Substitutions in a minibinder against a Bacillota surface layer protein

The target is a surface layer protein A domain-containing protein from Bacillota, possibly just one domain of it. Its sequence is: MKKLAILTLTFLALTGSAYAVNIGDLENARGYSYMYRMNGQQYYADNRVIVRAGEGNNYEIIAKTYSHQGAMYYMTEYINHYYFNQDADTIYWTQDEINLIDARTGQILRRNIKKNPKLKELKPDTYGYMQAIYSKNMAIAAGQLKEVSN

The site is built mostly from strands and loops, with a short helical stretch, and mixes aromatic, aliphatic and charged side chains. The 94-residue minibinder starts as: IDVSGLDDEDDSRMLLSALVMAAADRRRRAGDDSGEPVRLTVRIWDQDQNKAGEDIVYAESLVEVPAVDSFDPEDVPASLRDLARAILRSALAQ

All complexes here are computer models, and the outcomes are predicted from them, not measured. Each round alters the best design so far, called the parent. Target residues are marked as such; all others are the binder's.

Would S17Y in the first helix, with F71Y in a loop, be preferred over the starting design? No, the two are predicted to bind about equally. The start has no reliable placement on the target. In the variant, Y17 rests against target R110 and Y71 finds no lasting partner. The start remains the parent.

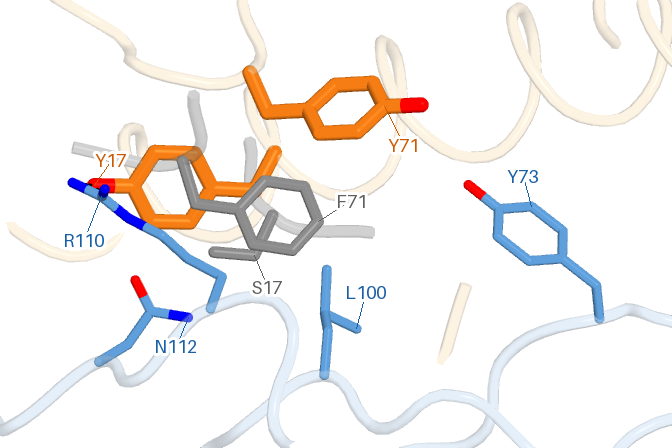
S17Y and F71Y with target Y73, L100, R110 and N112, showing old side chains in gray, new ones in orange and target residues in blue. These views use one predicted model apiece and draw its polar contacts as dashes; the text goes by what most predictions agree on, which may be fewer bonds.

Does M14F in the first helix, with Q47R in a loop, make a weaker or stronger partner? Far stronger, by prediction. The binder now settles into a defined position, with F14 against target I98, N99, L100 and N112. R47 lies against target M38 and Y43, hydrogen bonds to target N80 and pairs backbones with target G128. A rigid ring plausibly fills its largely hydrophobic patch better than flexible methionine, though this round cannot separate the substitutions. Both are carried forward.

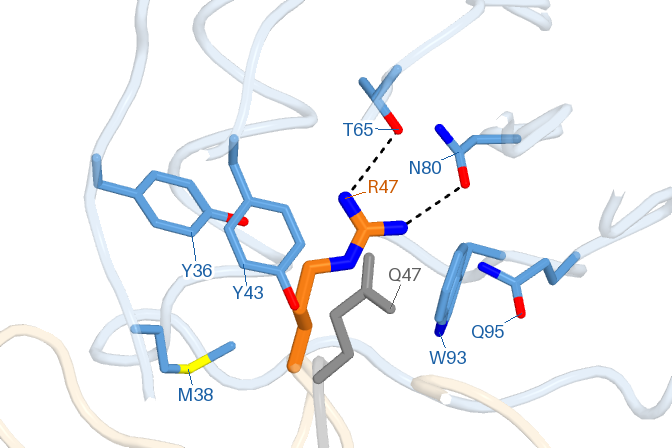
Q47R among target M38, Y43, N80 and W93.

Is the I1M, N50F and G53Y variant better, worse or the same for binding? Far worse in the models, so the parent stays. Parent I1 has no stable contact, but N50 touches target M38 and Y127, and both N50 and G53 bond through their backbones to target Y127. The variant cannot be placed reliably. Two added rings may crowd this loop or change its shape.

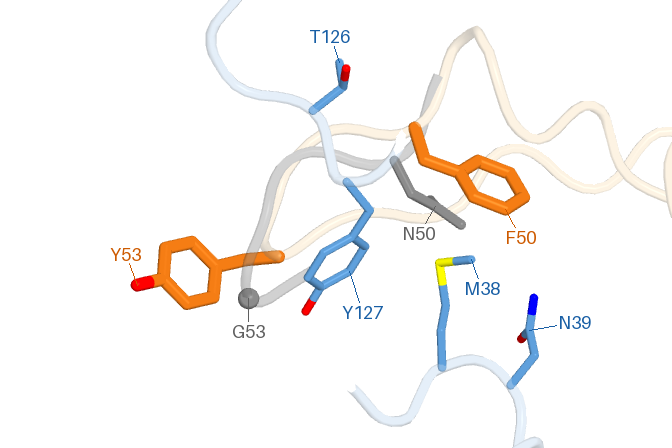
N50F and G53Y beside target M38, N39, T126 and Y127.

Would you expect S17Q to destabilise the complex? Yes, the predicted loss is large, and the substitution is dropped. S17 touches target R110; glutamine adds a hydrogen bond to it and reaches target L100. However, L6 leaves target I98, and D11 loses its hydrogen bond to target N112. The longer side chain may gain local contacts by displacing the helix.

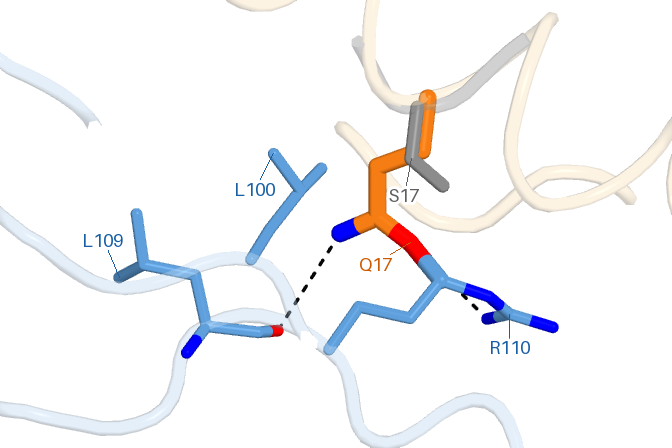
S17Q with target L100, L109 and R110.

Would R13D with W45Y engage the target better than the parent? No, neither design has a predicted advantage, so the parent stays. Position 13 only grazes target R110 with either charge. W45 contacts target M38, N39 and Q41 and hydrogen bonds to target Y43, whereas Y45 keeps only target N39. L6 also loses its contact, but new hydrogen bonds from D2 and S4 may compensate.

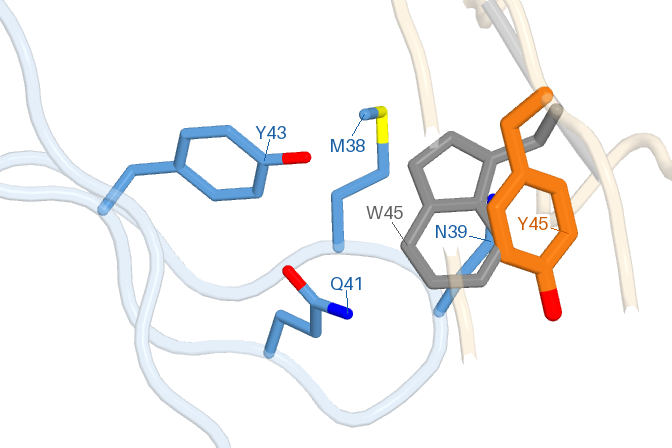
W45Y beside target M38, N39, Q41 and Y43.

Is the D2P variant, altered in the first strand, a weaker or stronger partner? Much weaker, the models suggest, and it is set aside. D2 has no persistent contact in this parent, and proline only brushes target Y43 and Y78. Elsewhere, D10 gains contacts, L6 and D11 lose theirs to target I98 and N112, and F14 trades target N99 for target T76. Proline restricts the backbone and lacks an amide hydrogen, so it may distort the strand and shift the interface.

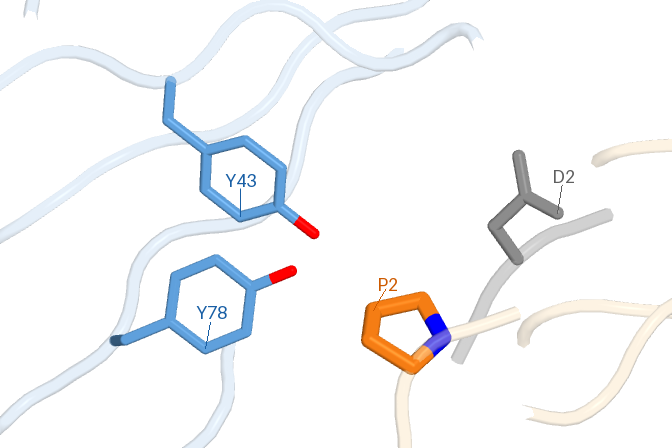
D2P near target Y43 and Y78, with the old binder laid onto the new pose.

Do D25V and K51P leave binding better, worse or the same? Predicted binding is far worse, and neither is kept. In the parent helix, D25 lies against target Y73 and Y74 and hydrogen bonds to the former's backbone. Loop residue K51 forms a salt bridge with target D125. Neither new side chain can make these polar links, which may explain why the variant has no dependable docking position.

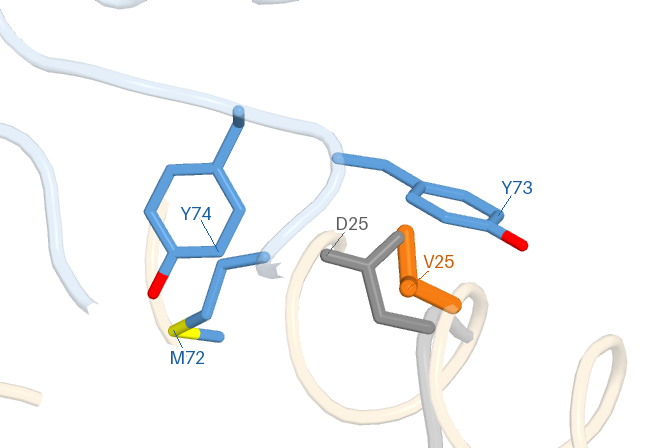
D25V with target M72, Y73 and Y74, the variant laid onto the earlier design's pose.

Would A52K with F71D destabilise the complex? Yes, it is computed to be less stable, so the parent stays. K52 preserves alanine's backbone bond to target D125 and its contact with target Y127. D71 gives up phenylalanine's light touch on target L109 and R110. L6, F14 and R28 each lose a contact, while M21 gains one. A charge may be unwelcome near target L109, but either substitution could be responsible.

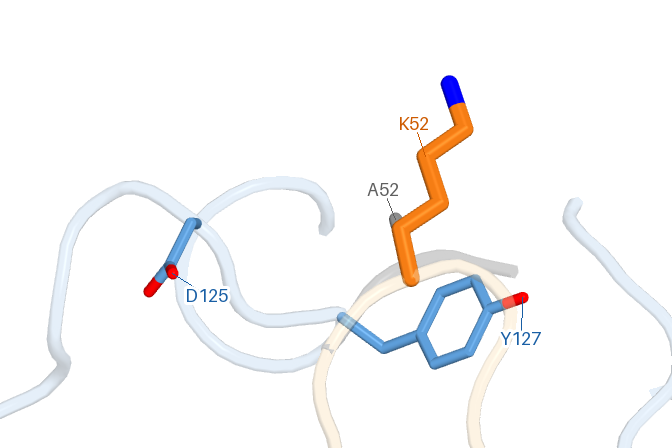
A52K beside target D125 and Y127.

Would W45Y, R47Q and A52P together be preferred over the parent? Yes, this variant is predicted to bind better and becomes the parent. Y45 retains tryptophan's partners except target Q41. The restored Q47 exchanges arginine's hydrogen bond to target N80 for bonds to target Y36, Q95 and Q131, and also meets target W93. P52 loses the backbone bond to target D125 but adds target M130 alongside target Y127, perhaps also stiffening the loop. D2 and S4 gain hydrogen bonds as G53 loses one. Since R47 proves dispensable here, F14 probably drove the earlier gain.

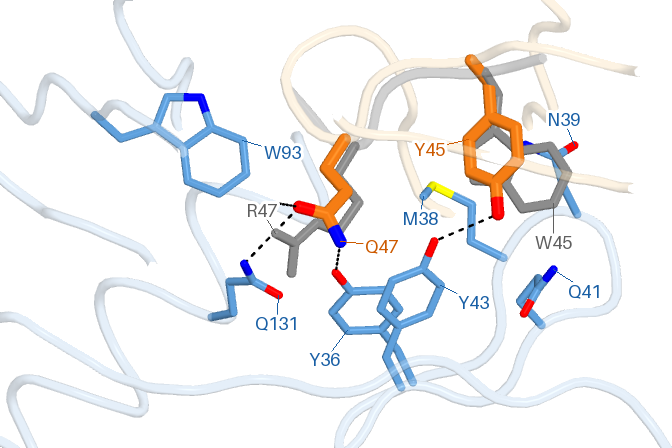
R47Q and W45Y among target Y36, M38, N39, Y43, W93 and Q131.

Do D2T, G5W and S17Y make a weaker or stronger partner? A far weaker one, as modelled, and all are discarded. T2 keeps aspartate's backbone bond to target Q41 but loses target Q69. G5's backbone bond to target K114 gives way to tryptophan resting on target K120. Y17 spreads onto target L100 and L109 but lacks serine's hydrogen bond to target R110, and S4 and L6 lose contacts. Bulk at two small positions is a plausible cause.

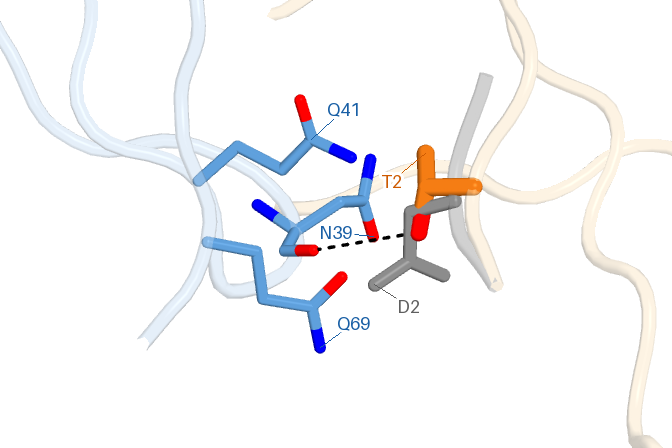
D2T with target N39, Q41 and Q69.

Is F71I better, worse or the same for binding? Better, by prediction, and it joins the parent. Both side chains sit against target L109, but now D72 forms a salt bridge with target R110 and D7 bonds to the backbone of target K118. The smaller, branched isoleucine may let the loop settle while preserving hydrophobic contact.

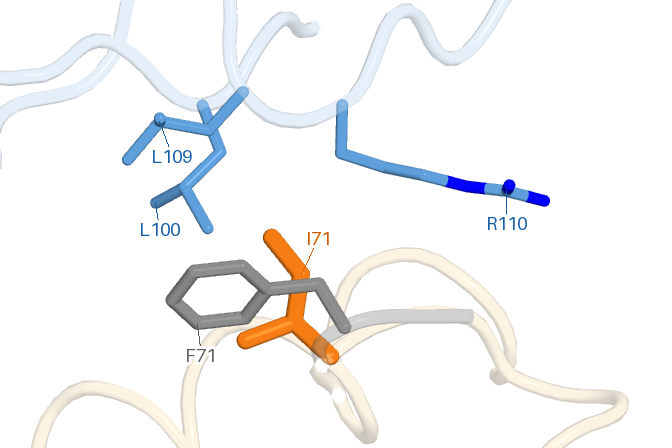
F71I beside target L100, L109 and R110.

Would you expect D2N with R29E to destabilise the complex? No, it is predicted to be more stable, and both are kept. N2 retains the backbone bond to target Q41 and swaps target Q69 for a bond to the backbone of target N39. N50 and I56 also gain bonds to target N39, although S4 loses hydrogen bonds. R29 only skims target A71 and M72, and E29 has no regular partner. The network around target N39 seems the likelier explanation, as asparagine can donate hydrogen bonds where aspartate's side chain cannot, but neither substitution is tested alone.

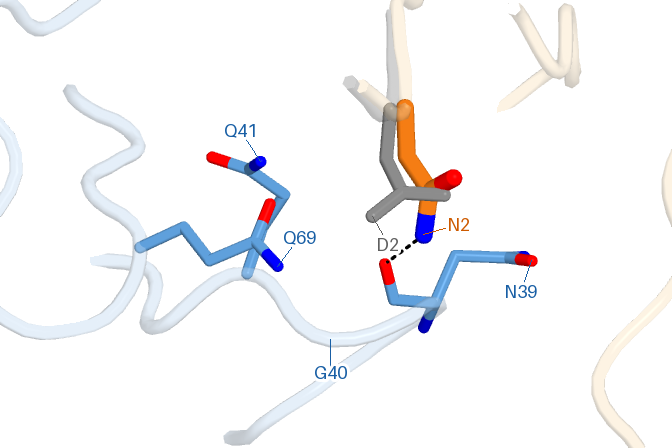
D2N with target N39, G40, Q41 and Q69.

Would D72T be preferred for engaging the target? No, predicted binding is about the same, and the parent stays. Threonine gives up the salt bridge with target R110, and D25 slips off target M72. That bridge therefore seems to contribute little, and is unlikely to explain the benefit of F71I by itself.

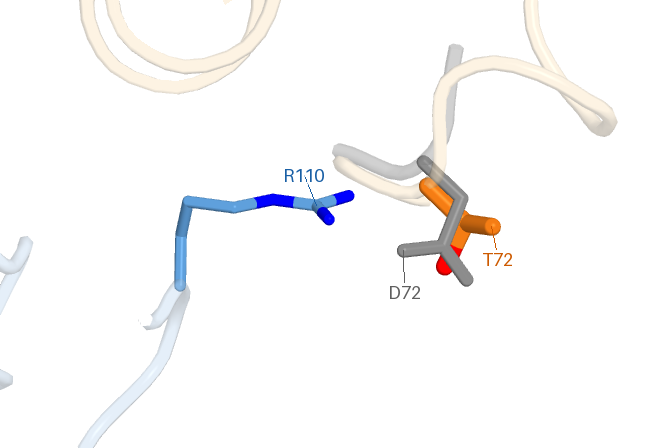
D72T beside target R110.

Is the S4D, F14M and R28W variant a weaker or stronger partner? Far weaker in the prediction, so it is rejected. In the parent, S4 sits lightly by target Y43, Y78 and I98, F14 fills the patch around target I98 and L100, and R28 leans on target Y73. The variant has no convincing bound arrangement. This echoes the starting design, which also has M14, though the other substitutions may contribute.

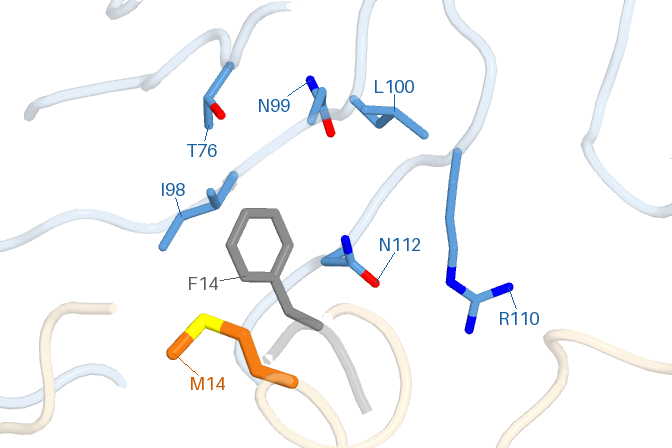
F14M among target T76, I98, N99, L100 and N112.

Do S4D, D25K and D48F make binding better, worse or the same? Far worse, as computed, and the parent stands. S4's contacts are slight, but D25 bonds to the backbone of target Y73, and D48 touches target W93 while forming a salt bridge with target K120. The variant cannot be docked with confidence. Losing either aspartate could explain this, as could adding charge at position 4.

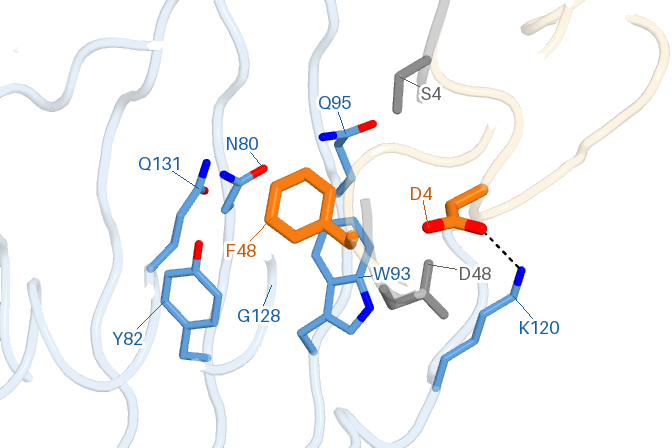
D48F and S4D with target N80, W93, Q95 and K120.

The best design overall carries D2N, M14F, R29E, W45Y, A52P and F71I, and is predicted to bind far better than the start. Its sequence is: INVSGLDDEDDSRFLLSALVMAAADRRREAGDDSGEPVRLTVRIYDQDQNKPGEDIVYAESLVEVPAVDSIDPEDVPASLRDLARAILRSALAQ

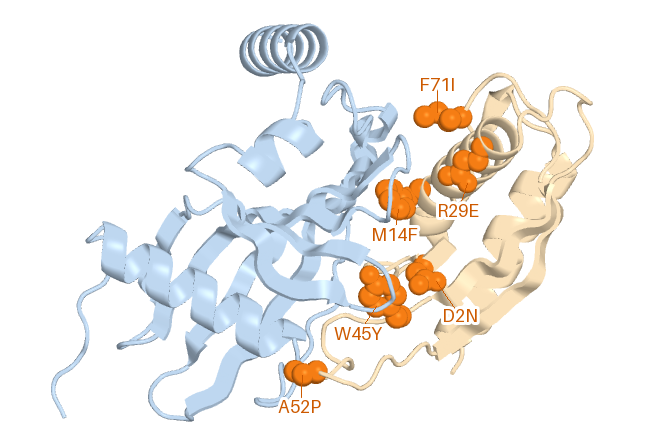
The whole final complex, with the target pale blue, the binder pale orange and side chains that differ from the start as orange spheres.

The predictions favor a helix with phenylalanine at 14 against target I98 and L100, a small serine at 17 beside target R110, and aspartate at 25 by the backbone of target Y73. In the central loop, they favor Y45 and Q47 near target M38 and Y43, N50 and P52 along target Y127, and complementary charges, D48 and K51, facing target K120 and D125. A compact hydrophobic residue at 71 suits target L109, and asparagine at 2 appears to suit target N39. Positions 13 and 72 look tolerant.

The models argue most directly against proline at 2 and a longer side chain at 17. With less certainty, because the substitutions come in groups, they also discourage large rings at 5, 50 and 53, methionine at 14, and removing the charged side chains at 25, 48 and 51.